# Binder design review: a Treponema AAA domain protein

The target was an AAA domain protein from Treponema, possibly represented here by a single domain. Its binding site was mostly helical, with aromatic and aliphatic side chains bordered by charged residues and loops.

Target sequence: MERFLIVVAGKAGSGKTTLSKKLAALLGLPYFDYDTFVQPFLEAIEQKYGIGDDGRNRFYRSWRSASYRTLWDVVLENIRLGRSAVMSAPLSEELRDADWPEKLFAKSETPFSLLLCYMAPPPDMHYTMVARRASKRDSDVLGDRKKFDAQYAAQKPAWDKNCVLLLDSGDIDTNMKLVLQAIEERNFKIGES

Starting minibinder, 63 residues: MTDEERNEEFFDELYDLTAKHFGDEELAQRFVDKLREQFENGGIYYGSKSLKRFYEAVLEALS

Computed backbone of the complex, before any changes:
Amino acid sequence: MERFLIVVAGKAGSGKTTLSKKLAALLGLPYFDYDTFVQPFLEAIEQKYGIGDDGRNRFYRSWRSASYRTLWDVVLENIRLGRSAVMSAPLSEELRDADWPEKLFAKSETPFSLLLCYMAPPPDMHYTMVARRASKRDSDVLGDRKKFDAQYAAQKPAWDKNCVLLLDSGDIDTNMKLVLQAIEERNFKIGES
Amino acid sequence: MTDEERNEEFFDELYDLTAKHFGDEELAQRFVDKLREQFENGGIYYGSKSLKRFYEAVLEALS
Repeated sequence: MERFLIVVAGKAGSGKTTLSKKLAALLGLPYFDYDTFVQPFLEAIEQKYGIGDDGRNRFYRSWRSASYRTLWDVVLENIRLGRSAVMSAPLSEELRDADWPEKLFAKSETPFSLLLCYMAPPPDMHYTMVARRASKRDSDVLGDRKKFDAQYAAQKPAWDKNCVLLLDSGDIDTNMKLVLQAIEERNFKIGES
Repeated sequence: MTDEERNEEFFDELYDLTAKHFGDEELAQRFVDKLREQFENGGIYYGSKSLKRFYEAVLEALS
């Protein structure tokens, strides 16, 4: 049976983690999130070395390529072991590369189907969602709507539109329904190993 | 090797790696425990050499 990968992507605060966790739980699938393996590590590094906010930003700039490659490698390893999966990450660079899905397929030893769910809530709702999160990382864009709009604007994925589902409602229940419909339409087989 | 056995080997090796680089067994144990908790909440295993090598590369750069 062919396995599938659901990729949930979007800007920070777009609801991608919430949707991904709910979807993975509902489908009984493994869940791979970029922050899951990065955040505990950064916390330990901060405690040992005292790197501060500047050091965290330098980490993301310096190690983005290696950390994303690692995320994809872990996902592909689990697919090769016979698991379908849900993954979440911003993916801003990968989404600009129209050839990225073919690169993934070529790297995989096992064929799999791909669905990108891109989170693009309405801009006013996105702003409210970011403000509700109250993250220190977003503090400089909160209160400056022009800066927020420039930094948090939704991307237009370059990937083949047949593998892309745009989720622009901002409502978790609506988005879940749309994803489940897309899974059914694509004949992704649930609950089989 | 089972998924559980693969994860236990991964976390044992990760503890050894981080205890060495941090010089602080308590910090290494807290990191491993926190990572294990997050993996368990996600329902997956992470017996990947790629993940371990990523952490190692960062730790070596900070040394």

All structures were computed, and every gain, loss or lack of change described here is a prediction rather than a measurement.

## Trial 1

Replacing binder tyrosine 45 with glutamate and tyrosine 46 with lysine made predicted affinity much lower than for the starting design. In the binder's loop, Tyr45 had rested against target Leu81, while Tyr46 had no consistent partner. The variant could not be placed reliably, leaving the role of each new charge unresolved.

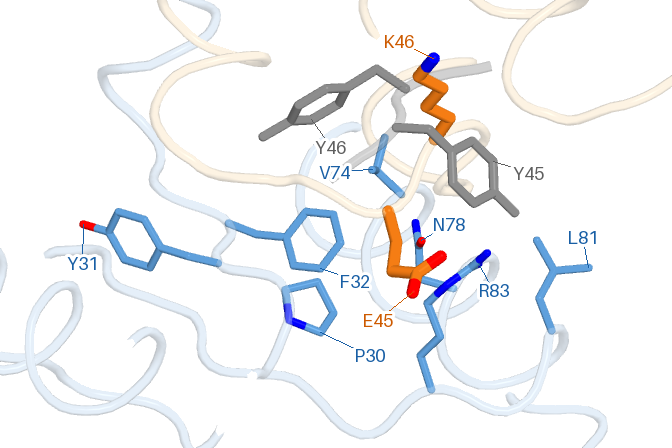
Tyrosine 45 to glutamate and tyrosine 46 to lysine, overlaid on the earlier pose near target Phe32, Leu81 and Arg83, with old side chains gray, new ones orange and target residues blue. Here and below, any dashes link polar atoms that lie close in one sampled model; the discussion ignores those that don't recur across predictions.

## Trial 2

Binder tyrosine 46 to lysine, paired with lysine 49 to arginine, was expected to reduce affinity sharply. Neither position held a steady target contact before or after. Some contacts formed elsewhere, but binder Phe22, Leu27 and Leu35 lost packing against target Ala44, Lys48 and Phe37, respectively. Any effect was probably indirect.

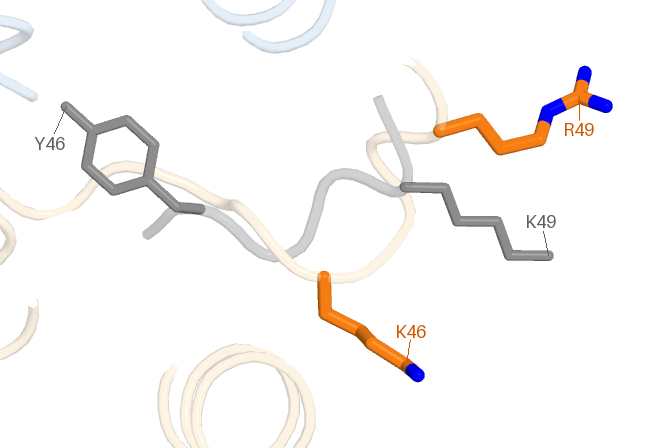
Tyrosine 46 to lysine and lysine 49 to arginine, with the old binder overlaid on the new pose and no target residue close enough to draw.

## Trial 3

With binder tyrosine 45 changed to glutamate and leucine 51 to isoleucine, predicted affinity fell far below the running best. Leu51, in the third helix, had lain against target Phe37 and Thr70, and Tyr45 against target Leu81. No dependable pose emerged. The glutamate was shared with trial 1, but neither trial tested it alone.

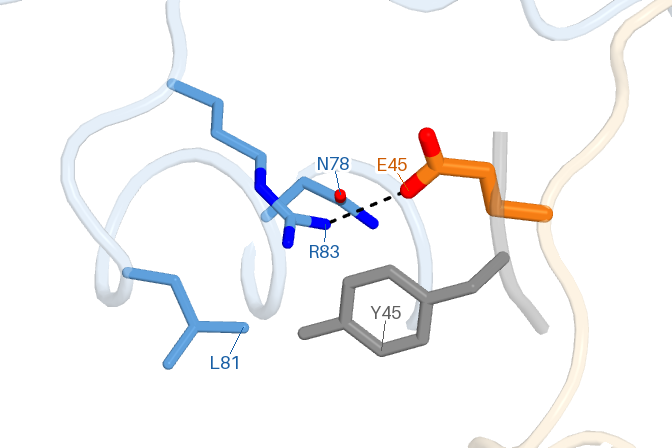
Tyrosine 45 to glutamate near target Asn78, Leu81 and Arg83.

## Trial 4

Changing binder phenylalanine 31 and leucine 62 both to tyrosine gave a much lower predicted affinity. Tyr31 kept the phenylalanine's contacts with target Pro40, Phe41 and Ala44. Tyr62 retained target Ile45 and Tyr49, reached target Phe59 and added a backbone hydrogen bond with that same Tyr49. These contacts did not explain the decline, although burying a hydroxyl on a nonpolar surface can be costly.

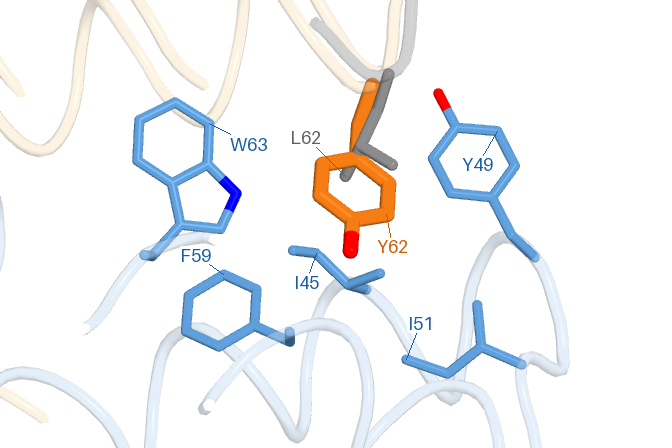
Leucine 62 to tyrosine beside target Ile45, Tyr49 and Phe59.

## Trial 5

Binder arginine 30 to threonine and valine 58 to tyrosine were together expected to reduce affinity greatly. Arg30 had only grazed target Gln47, whereas Val58 had nestled among target Phe41, Phe59 and Trp63. The variant's position was uncertain, but a large ring may have overfilled the space that valine occupied.

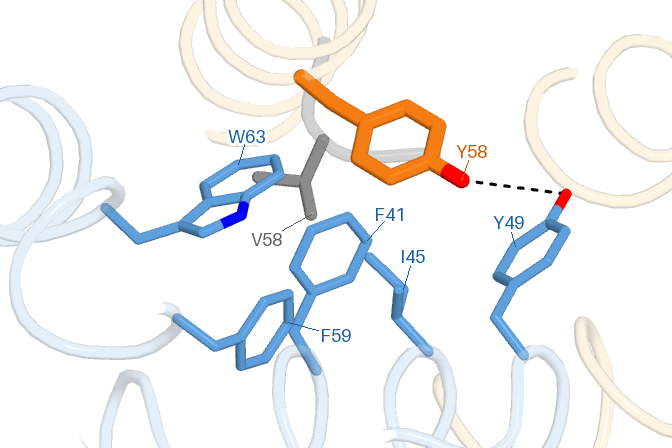
Valine 58 to tyrosine among target Phe41, Phe59 and Trp63.

## Trial 6

Predicted affinity dropped steeply when binder leucine 35 became arginine and leucine 59 became phenylalanine. The leucines had covered target Phe37 and Phe41, respectively, and the variant had no reliable placement. Putting a charge into this hydrophobic contact was a plausible cause, though the pair could not establish it.

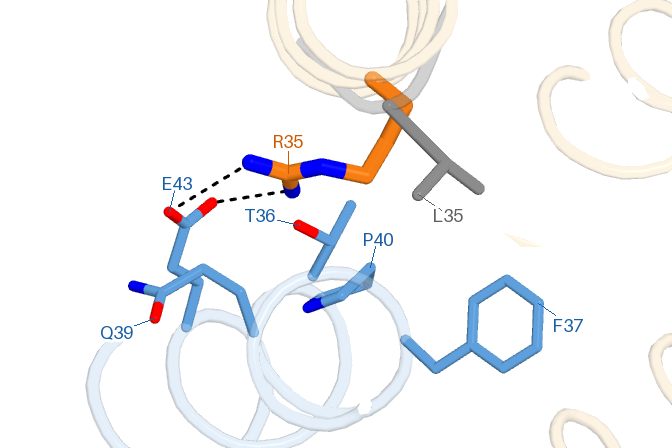
Leucine 35 to arginine near target Thr36, Phe37 and Pro40.

## Trial 7

Replacing binder glutamine 38 with lysine and leucine 51 with isoleucine raised predicted affinity. Lys38 leaned on target Pro40, as glutamine had. Ile51 kept target Phe37 and Thr70 and also reached target Val74, suggesting that its branched shape suited this patch. Binder Tyr46 and Ser48 gained packing against target Asn78 and Val74, respectively, while binder Ser50 lost its packing against target Asp73. Neither replacement could be credited alone, and both were carried forward in the new running best.

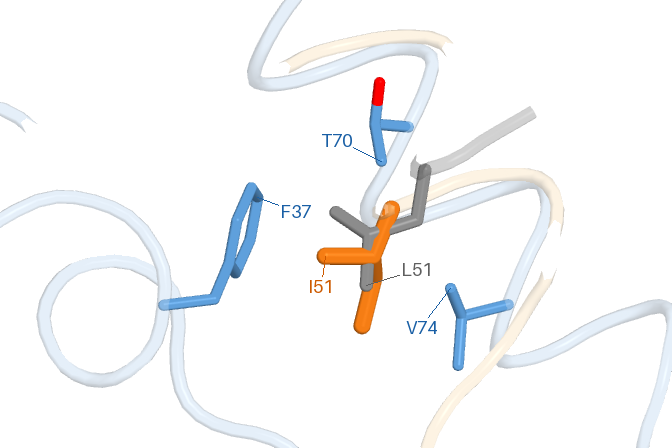
Leucine 51 to isoleucine beside target Phe37, Thr70 and Val74.

## Trial 8

Binder phenylalanine 22 to leucine, with leucine 59 to phenylalanine, left predicted affinity essentially unchanged. Leu22 kept its packing and backbone hydrogen bond with target Lys48 but gave up target Ala44, Ile45 and Tyr49. Phe59 on the binder extended from target Phe41 to Ile45, perhaps compensating. Its tolerance here pointed toward Arg35 as the likelier problem in trial 6. The running best was retained.

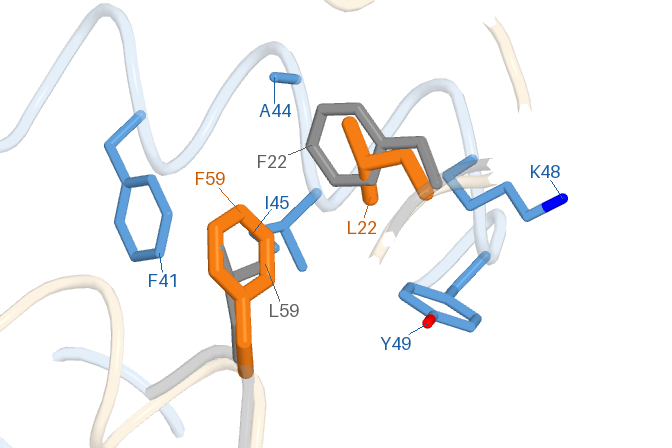
Phenylalanine 22 to leucine and leucine 59 to phenylalanine near target Phe41, Ile45 and Lys48.

## Trial 9

Changing binder leucine 27 to glutamate and serine 48 to arginine was expected to reduce affinity substantially. Leu27 had lain across target Ala44, Gln47 and Lys48, while Ser48 had touched target Val74 and hydrogen-bonded to target Glu77. Neither new side chain held a steady contact, despite the opposite charges nearby. Binder Tyr55 also lost its hydrogen bond to the backbone of target Phe37. Close fit apparently mattered more than potential charge pairing.

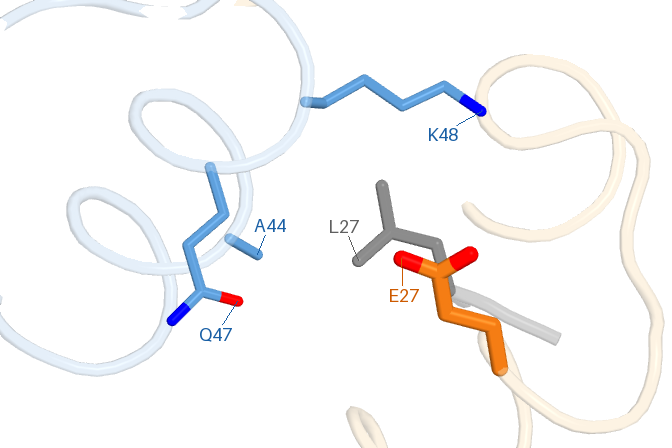
Leucine 27 to glutamate near target Ala44, Gln47 and Lys48.

## Trial 10

For binder arginine 30 to leucine with leucine 59 to histidine, predicted affinity was far lower. The complex could not be modelled with confidence. Arg30 had merely brushed target Gln47, but Leu59 had met target Phe41, where a polar histidine may have been a poor partner. An indirect role for Arg30, also removed in trial 5, remained possible.

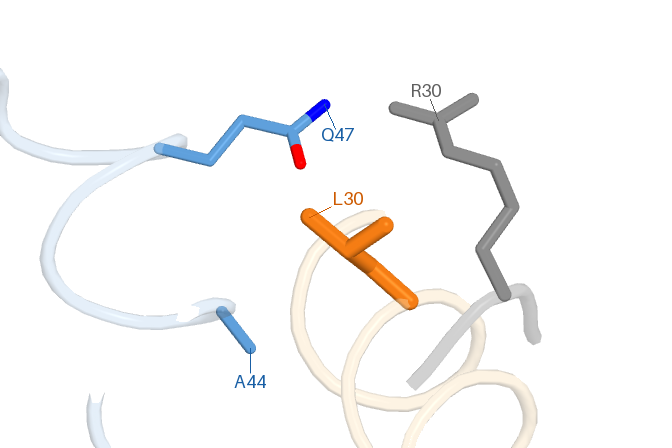
Arginine 30 to leucine near target Ala44 and Gln47.

## Trial 11

Binder glycine 42 to asparagine and tyrosine 45 to glutamate were together expected to enhance affinity. Gly42, in the second helix, had scarcely reached target Tyr31. Asn42 packed against that residue, formed a backbone-to-backbone hydrogen bond with it and also hydrogen-bonded to target Thr36. Glu45 made a salt bridge with target Arg83, while binder Ile44 took over the contact with target Phe32 that Tyr45 had held in the running best.

Glu45 had accompanied large predicted losses in trials 1 and 3, so its value probably depended on context, perhaps on Asn42 anchoring the adjoining loop. Both replacements were carried forward.

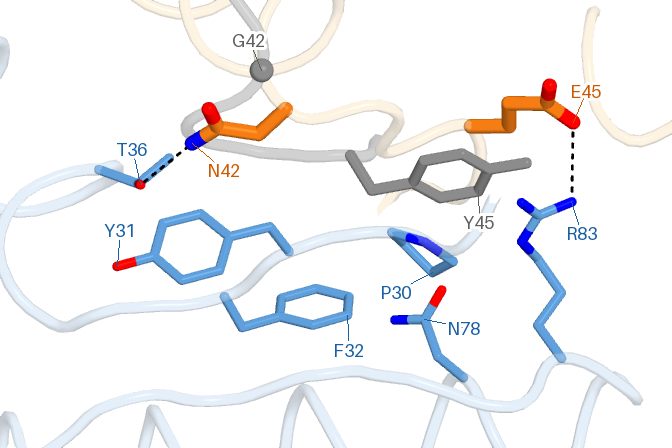
Glycine 42 to asparagine and tyrosine 45 to glutamate near target Tyr31, Phe32, Thr36 and Arg83.

## Trial 12

Predicted affinity stayed about level with binder phenylalanine 22 changed to leucine and phenylalanine 39 to methionine. Leu22 again kept only target Lys48, and Met39 touched target Phe37 where phenylalanine had touched Thr36. Binder Ile44 gained contact with target Phe37 as binder Phe54 lost it. Hydrophobic packing seemed to have been redistributed without net benefit, and neither replacement was kept.

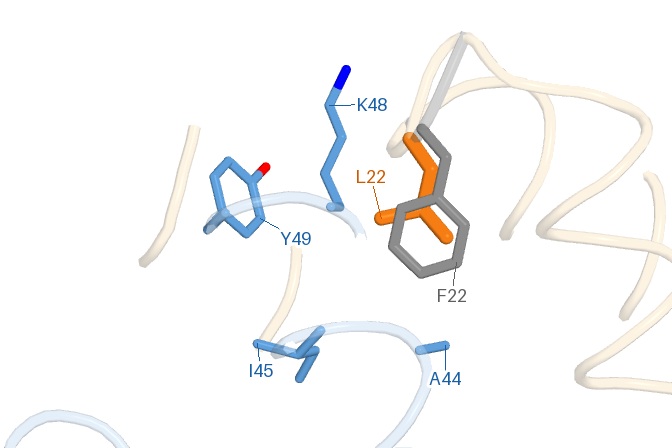
Phenylalanine 22 to leucine beside target Ala44, Lys48 and Tyr49.

## Trial 13

Replacing binder histidine 21 with valine and leucine 27 with tyrosine made predicted affinity much lower. His21 had only skimmed target Tyr49, whereas Leu27 had fitted against target Ala44, Gln47 and Lys48. No trustworthy pose was found. Taken with trial 9, this suggested that position 27 preferred a moderately sized aliphatic group, though neither trial isolated it.

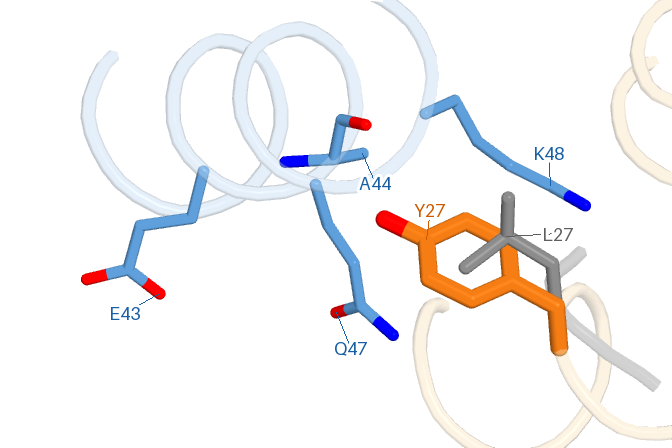
Leucine 27 to tyrosine near target Ala44, Gln47 and Lys48.

## Trial 14

Binder phenylalanine 39 to leucine, combined with leucine 59 to glutamate, was expected to reduce affinity severely. The original residues had contacted target Thr36 and Phe41, respectively, and the variant's placement was unreliable. Since position 39 had accepted methionine, a carboxylate against the target's Phe41 ring seemed the likelier cause. That fitted the result with histidine at 59 and the tolerance of phenylalanine there.

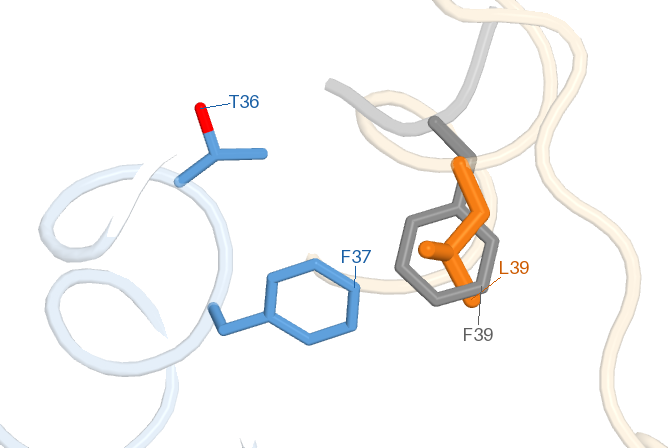
Phenylalanine 39 to leucine near target Thr36 and Phe37.

## Trial 15

When binder lysine 38 became arginine and phenylalanine 54 became glutamine, predicted affinity was much lower. Arg38 kept target Pro40, reached target Thr36 and hydrogen-bonded to the backbone of target Asp35. Phe54 had spanned target Phe37, Trp63, Ala66, Ser67 and Thr70, but Gln54 touched only target Ala66 and Arg69. Binder Ala61 also lost target Trp63. Removing the broad aromatic contact probably outweighed the new hydrogen bond.

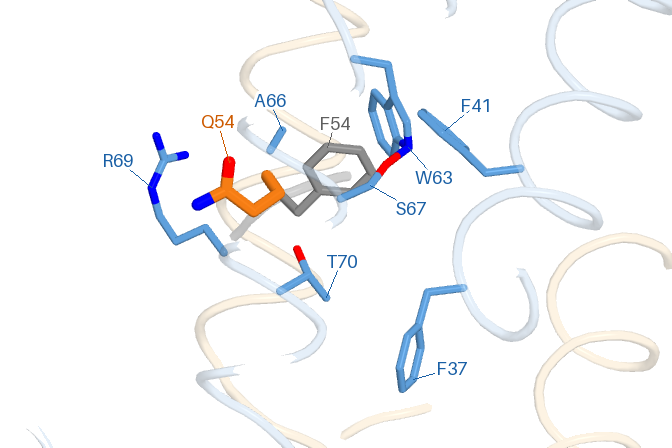
Phenylalanine 54 to glutamine among target Phe37, Trp63, Ala66 and Arg69.

## The final design and what the predictions favor

The best design came from trial 11, with a confidently modelled interface and higher predicted affinity than the start. It carried glutamine 38 to lysine, glycine 42 to asparagine, tyrosine 45 to glutamate and leucine 51 to isoleucine.

Final sequence: MTDEERNEEFFDELYDLTAKHFGDEELAQRFVDKLREKFENNGIEYGSKSIKRFYEAVLEALS

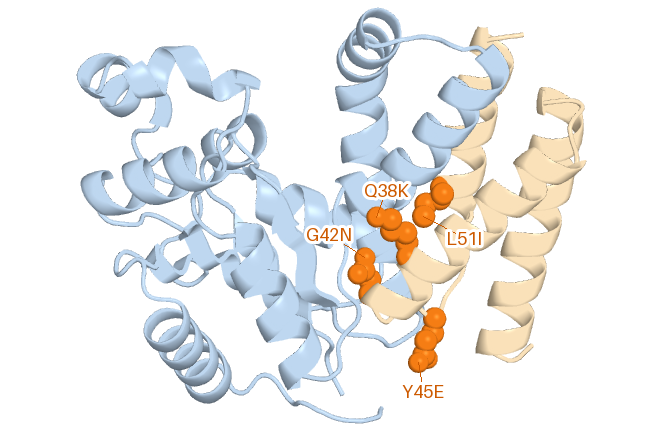
The final complex, with the target pale blue, the binder pale orange and side chains that differ from the start as orange spheres.

The predictions favored a hydrophobic center over target Phe37, Phe41 and Trp63. On the binder, that meant aromatic Phe31, Phe54 and Tyr55, aliphatic Leu35 and Ile51, and compact Val58. Binder Leu27 and Leu62 extended this surface toward target Ala44 and Ile45. Binder positions 22, 39 and 59 accepted certain other hydrophobic residues without a predicted gain.

At the edge, the predictions favored polar groups with definite partners: binder Asn42 with target Tyr31 and Thr36, alongside binder Glu45 with target Arg83, and binder Ser48 with target Glu77. Binder Lys38, against target Pro40, was favored in combination with Ile51.

The replacements to avoid on the binder were charged or polar residues at 27, 35, 54 and 59, tyrosine at 27, 31, 58 or 62, arginine at 48 and lysine at 46. Every trial changed two positions, so these cautions remained inferences from pairs.